The starting design was an antibody Fv that sat against the strands and loops of a Streptomyces SMI1/KNR4 family protein, with VL supplying much of the interface.

Target sequence: MSNDVIAAWDRIESRMRLHPPAYPVPPGASDELIAEVEAEFGFLLPADLRTLWRRCGGPVGPLTPEGEVLLGVRQTLDTYHLLKHPGAWETKWIPFTADEPDDPFSGTFIDAVTGLIGSWNRQDFSQLYDVDSTLTGYLTEVADELR

Starting design: VH: DVQLQESGPSLVKPSQTLSLTCSVTGDSNPYSFYSWIRKFPGNRLEYMGFVDYDDDTFYNPSLKSRISITRDTSKNQYYLDLNSVTTEDTATYYCANVGLKYWGQGTLVTVSA VL: DIVLTQSPATLSVTPGNSVSLSCRASQSVRINLHWYQQKSHESPRLLIKYAKTLLSGIPSRFSGSGSGTDFTLSINSVETEDFGMYFCQQSKKKNYTFGGGTKLEIK

Predicted starting complex, target first:
């Protein structure tokens, strides 16, 4: 289990406690909630994402003033169903941010097979890999932007 | 290939409701969204909103409660109603898919007494 | 609303020369930025989606770059058929917004 996700998150959380966003930092999600949602997916979710949720259950953000909101565990499942339902979504792509957590239109996903980050948009349901390579990479760039 | 065509009146009087129809052919995707966009004199484009495959809508806040977008899936038609028009609503109106890849030809609507 | 500012408003170019068109967003849109061409009496034509993905059938002399707030459409070796209006559009939010456009005209 990589601690790099926690280190990147701690940098972000410290700044958000000084300048609280619209969705302030919540408690971590329970193992029970994570397991329940994982059972509904029908496959193991990325370990780094589960680690993040135990630290911060979401929603939280925008992570930067111009950034996206990190989804909560249940919101990730709801967003997954929204995206998968149109039939254009890869089974193991897990949305983890959105522009709005309760009415998502665009955001990022993590590929549960590769650990790589991509972008999603309801505009055409096409998916593009992003320049962010991993969840840790994504969070590190967010933390750097906050400086 | 997907084809879209707008139809409706070209002249509407102030305070009336502008009503347009978009007819869509060649789209076999049941999850497609369709949108309305208008282009004002002076080349300014404004996104008006969409209706999705569950009949959920989004409307540009600038249009507030004046706008309604609906559909008839049996005819594959999408409808724009814009209430209480003024001369500032004079524009070319387009329908497009939500991806804004497929556009109708546009229809000029003039609002004039 | 996310404001898109295009510059220059008008760009005069001799065919064969290369040009770059700018679109700046008032907040980050990540890659959710798209480029359109509109010639007189035509509907907008999508050229590039998600900042840099060229649509099928669009000549390879067109390219896009950027992410976040600063985006560029480049045309290598402008041809006479390329003159017209160009505008950017963001889809980060479902309230899409468009830039004011750049008119590409013959010098």

Every structure and every verdict on binding here came from computation, and none from experiment. Numbering runs sequentially along each chain. Binder residues are marked VH or VL, and unmarked residues belong to the target.

Both chains met at the target's Gln123, which was surrounded by VH Val98 and Gly99 and by VL His34, Ser91 and Tyr96. Nearby, VL Asn32 and Ser91 hydrogen-bonded to Asn121, while salt bridges joined VH Asp52 to Arg122 and VL Lys49 to Asp124. Farther out, CDR-H1 rested on His85 and CDR-L1 reached Glu66. Each candidate was compared with the parent sequence, the best design up to that point.

## Candidate 1: VL 30 and 31

Together, VL p.Arg30Tyr and VL p.Ile31Thr ranked lower than the parent sequence. In CDR-L1, the tyrosine traded a salt bridge with Asp130 for packing against Gly67 and Glu68 and a hydrogen bond to the Glu68 backbone. The threonine only grazed Ser119, whereas isoleucine had covered Ser119 and Leu128. Lost hydrophobic contact may have contributed, but neither replacement was tested alone.

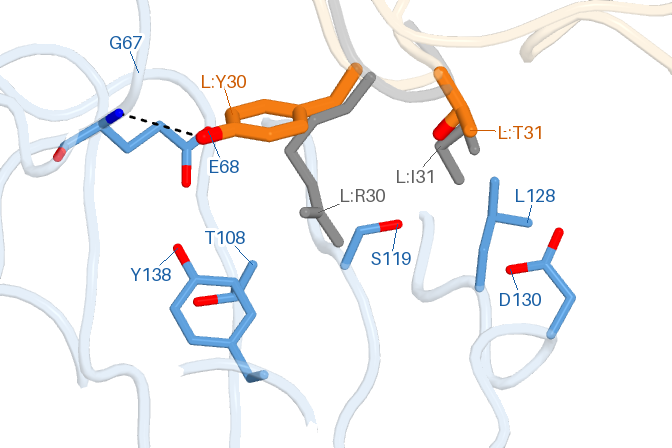
VL p.Arg30Tyr and p.Ile31Thr near Glu68, Ser119, Leu128 and Asp130, with old side chains gray, new ones orange and target residues blue. Each close-up shows one of several predicted models, with close polar atoms joined by dashes; the discussion ignores those that don't recur across predictions.

## Candidate 2: VH 31 and VL 93

Combining VH p.Tyr31Phe with VL p.Lys93Phe gave a design that ranked far lower. VH Phe31 kept the contact with His85 and added Pro86, and VL Phe93 leaned on Glu66 where lysine had hardly engaged the target. However, VL Asn32 and Tyr50 lost their hold on Asn121, and VL Ile31 left Leu128. These indirect losses may have outweighed the new packing.

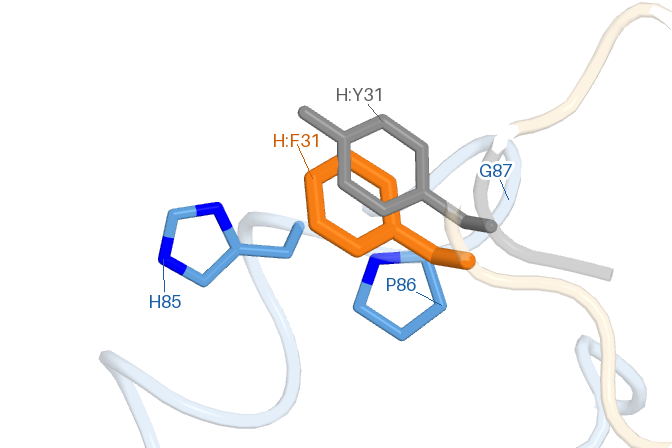
VH p.Tyr31Phe beside the target's His85, Pro86 and Gly87.

## Candidate 3: VL 34 and 53

The candidate carrying VL p.His34Gly and VL p.Thr53Ser ranked lower. Glycine removed a side chain that had packed against Gln123 and hydrogen-bonded to it, while serine gave up only a faint touch on Leu128. The histidine seemed the likelier loss, although the pairing left that unproven.

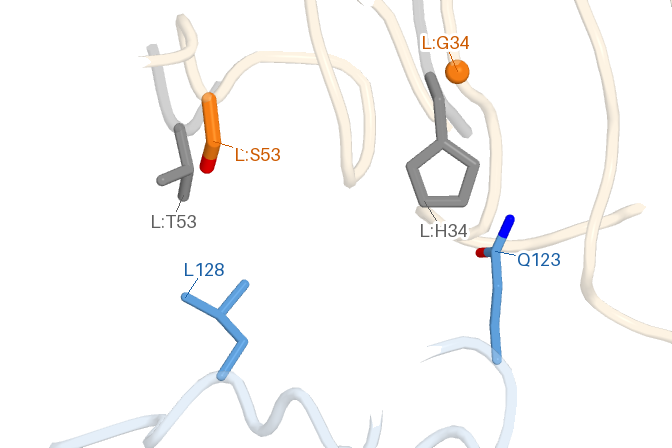
VL p.His34Gly and p.Thr53Ser with the target's Gln123 and Leu128.

## Candidate 4: VL 49 and 91

With VL p.Lys49Asn and VL p.Ser91Tyr, the design ranked far lower. It could not be placed reliably on the target, so its new contacts were unknown. Asparagine lacks the charge that had paired the framework lysine with Asp124, and tyrosine may have been too bulky where serine had bonded to Asn121 and Gln123.

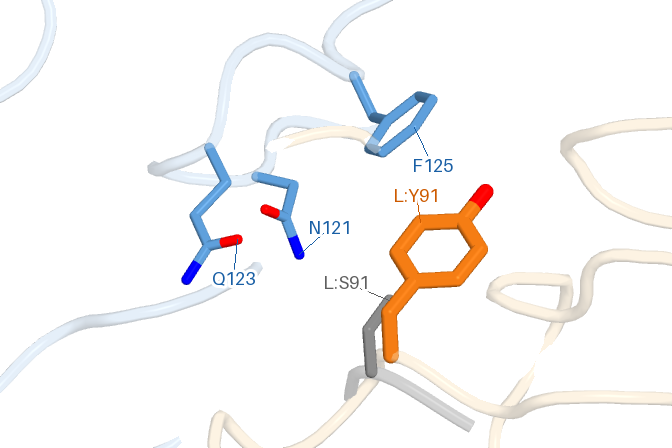
VL p.Ser91Tyr with the target's Asn121, Gln123 and Phe125.

## Candidate 5: VH 98

On its own, VH p.Val98Thr ranked lower. This CDR-H3 valine had rested against Gln123, but threonine, similar in shape and more polar, only brushed Gln123 and Asp124. The VL Lys49 salt bridge and the contacts of VL Asn32 and Tyr50 with Asn121 also disappeared, suggesting that a small change in one chain had unsettled the other.

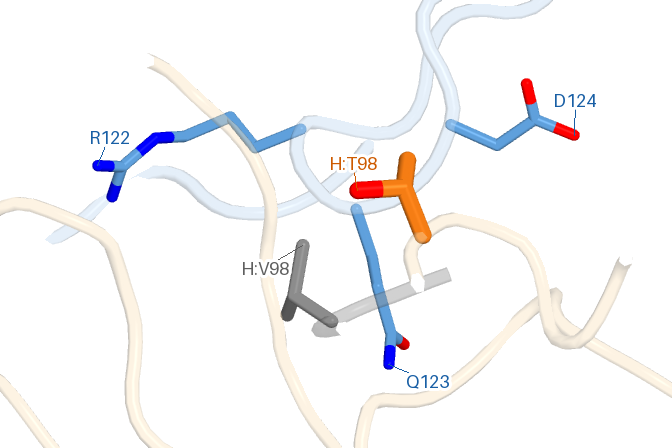
VH p.Val98Thr near the target's Arg122, Gln123 and Asp124.

## Candidate 6: VL 30

The replacement VL p.Arg30Leu ranked about level, and the starting design remained the parent sequence. Leucine gave up the salt bridge to Asp130 and lay against Glu68 instead. Either the new packing compensated or the bridge had been worth little, as is common when charged groups can interact with water instead.

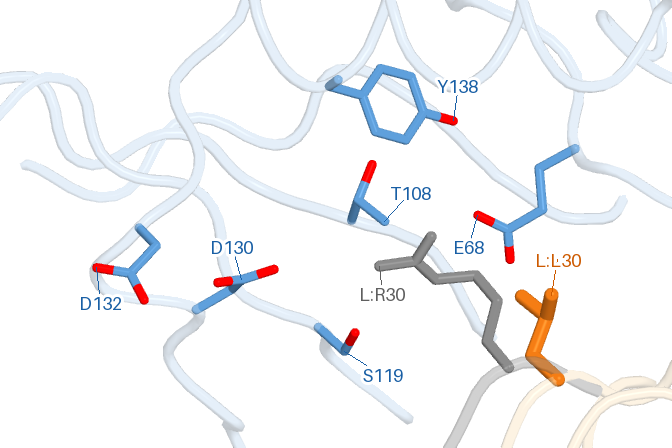
VL p.Arg30Leu near the target's Glu68, Ser119 and Asp130.

## Candidate 7: VL 96

In CDR-L3, VL p.Tyr96Leu ranked higher and entered the parent sequence. Tyrosine had contacted both Phe105 and Gln123, whereas leucine kept only Phe105. Gln123 meanwhile gained a hydrogen bond from VL Gln89 and lost the one from VL Ser91. The smaller side chain plausibly preserved the hydrophobic contact while letting Gln123 settle differently.

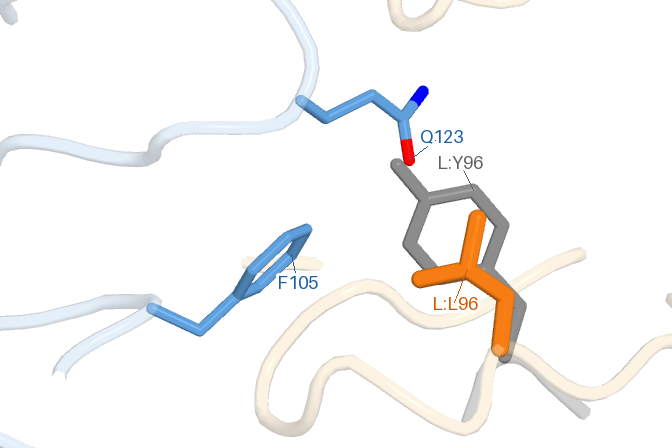
VL p.Tyr96Leu beside the target's Phe105 and Gln123.

## Candidate 8: VH 52 and VL 50

Pairing VH p.Asp52Ser with VL p.Tyr50Met left the ranking about the same, and neither was kept. The aspartate had only skimmed Arg122 in this parent sequence, and serine made no lasting contact. Methionine retained Leu128 but lost the tyrosine's contacts with Asn121, Asp124 and Ser126. The contacts did not explain why this cost so little.

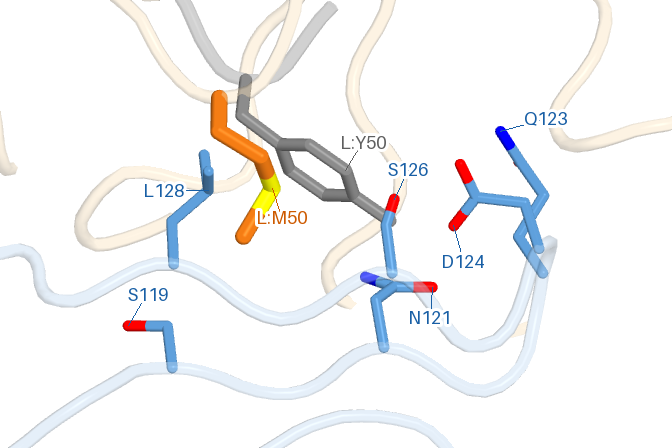
VL p.Tyr50Met with the target's Asn121, Asp124, Ser126 and Leu128.

## Candidate 9: VL 96

Shortening the side chain with VL p.Leu96Val produced a candidate that ranked lower. Valine no longer packed against Phe105 and made only glancing contact with Gln123, while CDR-L1 rearranged around Glu66. Taken with the tyrosine result, this suggested a preferred size, with leucine long enough to reach Phe105 without the bulk of a ring.

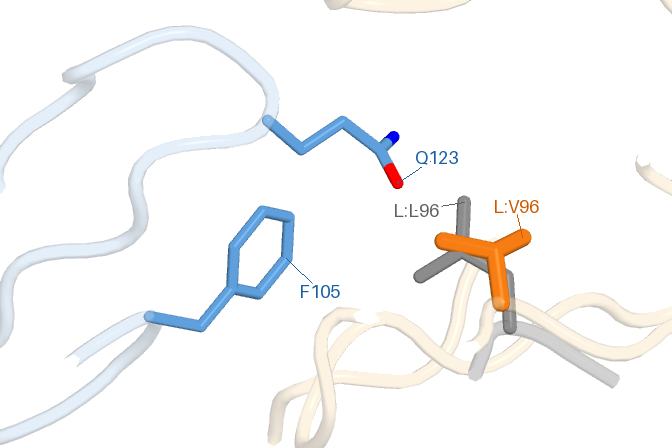
VL p.Leu96Val beside the target's Phe105 and Gln123.

## Candidate 10: VL 30

The design with VL p.Arg30Gly ranked higher and became the parent sequence. Arginine, by then paired with Glu68 and hydrogen-bonded to Ser119, gave way to a residue that scarcely met Glu66. VL Ser28 now nestled against Pro65 and Glu66, and VH Tyr53 bonded to the Leu82 backbone, although some other CDR-L1 contacts were lost. Since leucine had brought no gain here, glycine's backbone freedom may have helped the loop reseat.

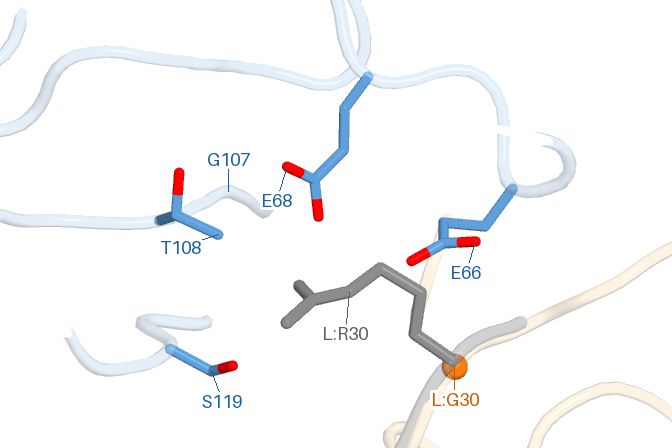
VL p.Arg30Gly near the target's Glu66, Glu68 and Ser119.

## Candidate 11: VH 98

After VH p.Val98Pro, the ranking was essentially unchanged, and valine stayed. In this parent sequence valine made only marginal contact with Arg122 and Gln123, and proline was similarly loose beside Gln123 and Asp124. There was apparently little packing left to lose at this position.

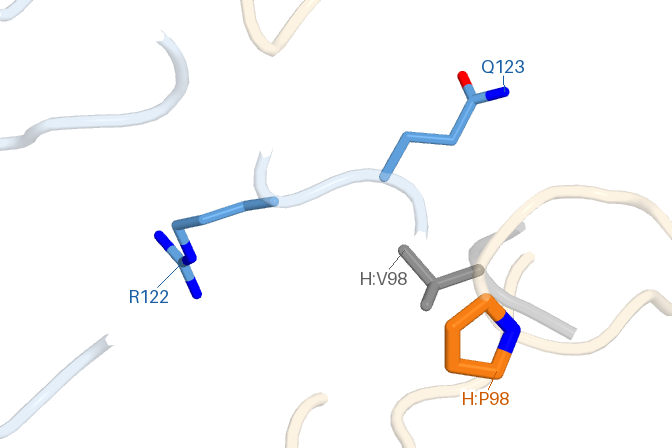
VH p.Val98Pro near the target's Arg122 and Gln123.

## Candidate 12: VH 98 and VL 30

A candidate joining VH p.Val98Asp to the reversion VL p.Gly30Arg ranked on a par with the parent sequence and was set aside. Aspartate, like valine, hardly engaged the target. Arginine contacted Thr108, Ser119 and Asp130, while the VL Ser28 packing and the VH Tyr53 bond to Leu82 vanished. The replacements may have offset each other, or glycine's advantage may have depended on its surroundings.

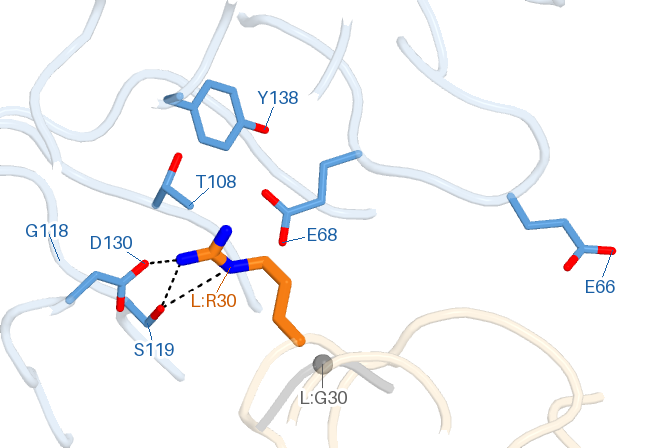
VL p.Gly30Arg with the target's Thr108, Ser119 and Asp130.

## Candidate 13: VL 91

Adding a methyl group through VL p.Ser91Thr made the design rank lower. Threonine reproduced serine's hydrogen bonding to Asn121 and its packing against Gln123. Around it, however, VH Gly99 and VL Gln89 each lost a hydrogen bond to Gln123, and VL Lys49 parted from Asp124. The branched side chain probably crowded a closely fitted site, so that a conservative replacement disturbed its neighbours.

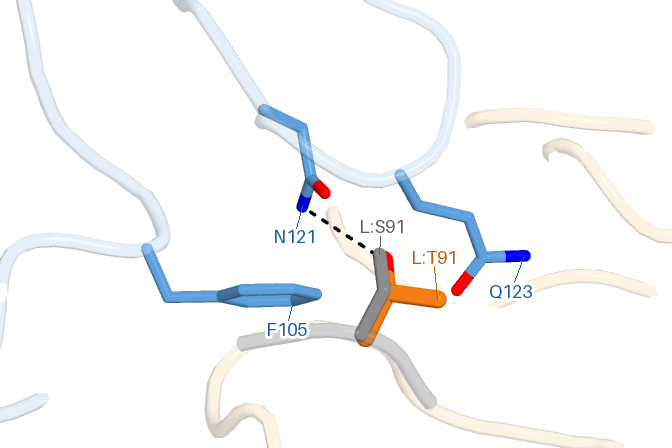
VL p.Ser91Thr with the target's Phe105, Asn121 and Gln123.

## Candidate 14: VH 34 and VL 93

Introduced together, VH p.Tyr34Ser and VL p.Lys93Arg ranked higher, and both were carried forward. The arginine hydrogen-bonded to the Asp99 backbone, in place of the salt bridge lysine had made with Glu100 in this parent sequence. VL Tyr50 also gained packing against Ser126. Arginine's guanidinium group suits backbone carbonyls, but the credit could not be assigned: VH 34 had no stable target contact before or after, yet might have acted indirectly.

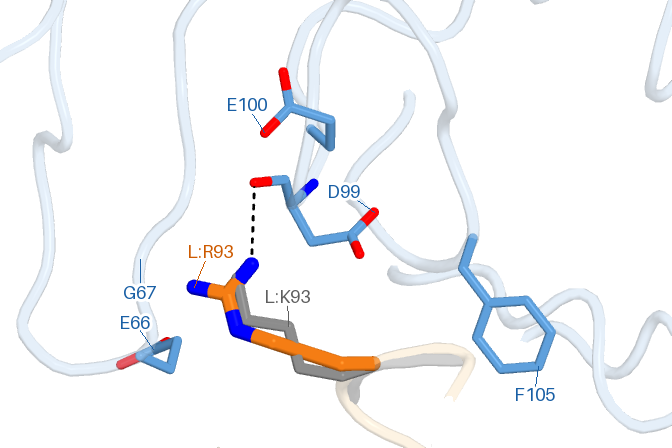
VL p.Lys93Arg near the target's Asp99, Glu100 and Phe105.

## Candidate 15: VH 53

In CDR-H2, VH p.Tyr53Asn ranked about the same and was not adopted. Tyrosine had lain against His85 and Phe125, with hydrogen bonds to His85 and the Leu82 backbone. Asparagine held none of these, so the contacts alone would have overstated this position's importance.

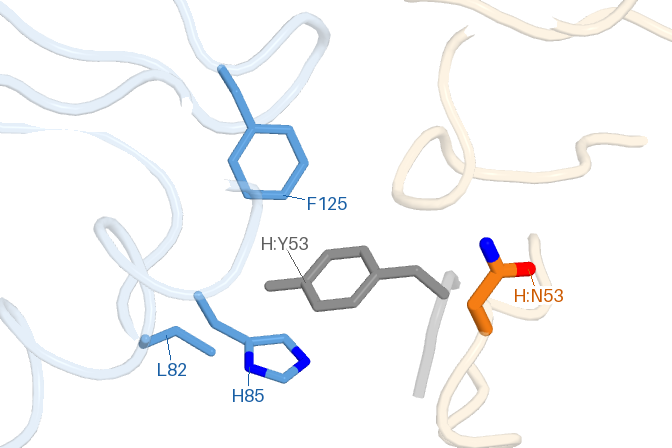
VH p.Tyr53Asn with the target's Leu82, His85 and Phe125.

## Candidate 16: VH 31

The ranking held steady with VH p.Tyr31His, leaving the parent sequence as it was. Histidine stayed against His85 and picked up Pro86, while losing the tyrosine's contacts with Ala88 and Phe125. A smaller, polar ring seemed an adequate substitute in this part of CDR-H1.

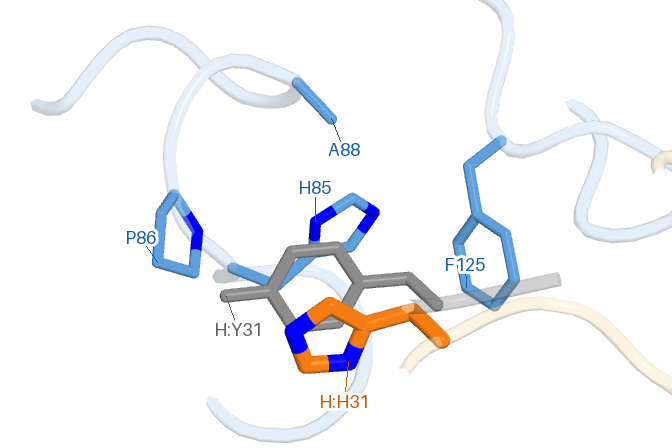
VH p.Tyr31His beside the target's His85, Pro86, Ala88 and Phe125.

## Candidate 17: VH 53

With VH p.Tyr53Arg, the design ranked roughly level, and tyrosine was retained. Arginine found no steady partner to replace Leu82, His85 and Phe125. As with asparagine, the result suggested that the tyrosine's contacts added little to predicted affinity.

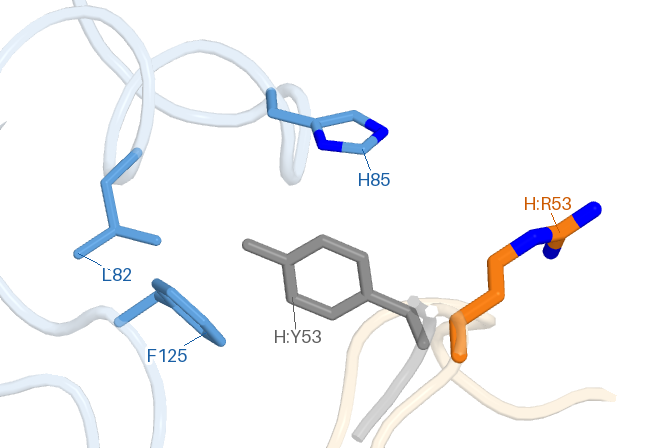
VH p.Tyr53Arg with the target's Leu82, His85 and Phe125.

## The resulting design

Candidate 14 was the best overall, carrying VH p.Tyr34Ser together with VL p.Arg30Gly, p.Lys93Arg and p.Tyr96Leu. It ranked far higher than the starting design, and its interface was predicted with confidence.

Final design: VH: DVQLQESGPSLVKPSQTLSLTCSVTGDSNPYSFSSWIRKFPGNRLEYMGFVDYDDDTFYNPSLKSRISITRDTSKNQYYLDLNSVTTEDTATYYCANVGLKYWGQGTLVTVSA VL: DIVLTQSPATLSVTPGNSVSLSCRASQSVGINLHWYQQKSHESPRLLIKYAKTLLSGIPSRFSGSGSGTDFTLSINSVETEDFGMYFCQQSKRKNLTFGGGTKLEIK

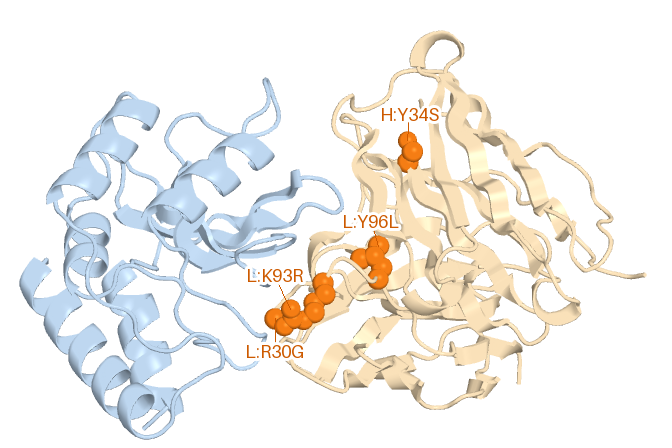
The whole final complex, with the target pale blue, the binder pale orange and side chains that differ from the start as orange spheres.

## What the predictions favored

The predictions favored a close polar fit around the target's Asn121, Gln123 and Asp124. In the final design, the VH Gly99 backbone and VL Gln89 held Gln123, VL Asn32 and Ser91 bonded to Asn121, and VL Lys49 offered Asp124 a positive charge. Contacts in this network were lost in several candidates that ranked lower. Small, unbranched serine was preferred at VL 91, and a medium-sized hydrophobic side chain, leucine, served best against Phe105 at VL 96.

Farther out, glycine was favored at VL 30, where a salt bridge appeared dispensable. Arginine at VL 93 and serine at VH 34 were supported only as a pair. VH 53 tolerated very different side chains, and VH 31 accepted histidine.

The single replacements to avoid were threonine at VL 91, valine at VL 96 and, at least in the starting design, threonine at VH 98. Tyrosine at VL 91 and glycine at VL 34 were also suspect, although each was tested only with another replacement. Overall, predicted binding appeared to depend more on preserving the fit around Asn121, Gln123 and Phe105 than on adding contacts at the edges.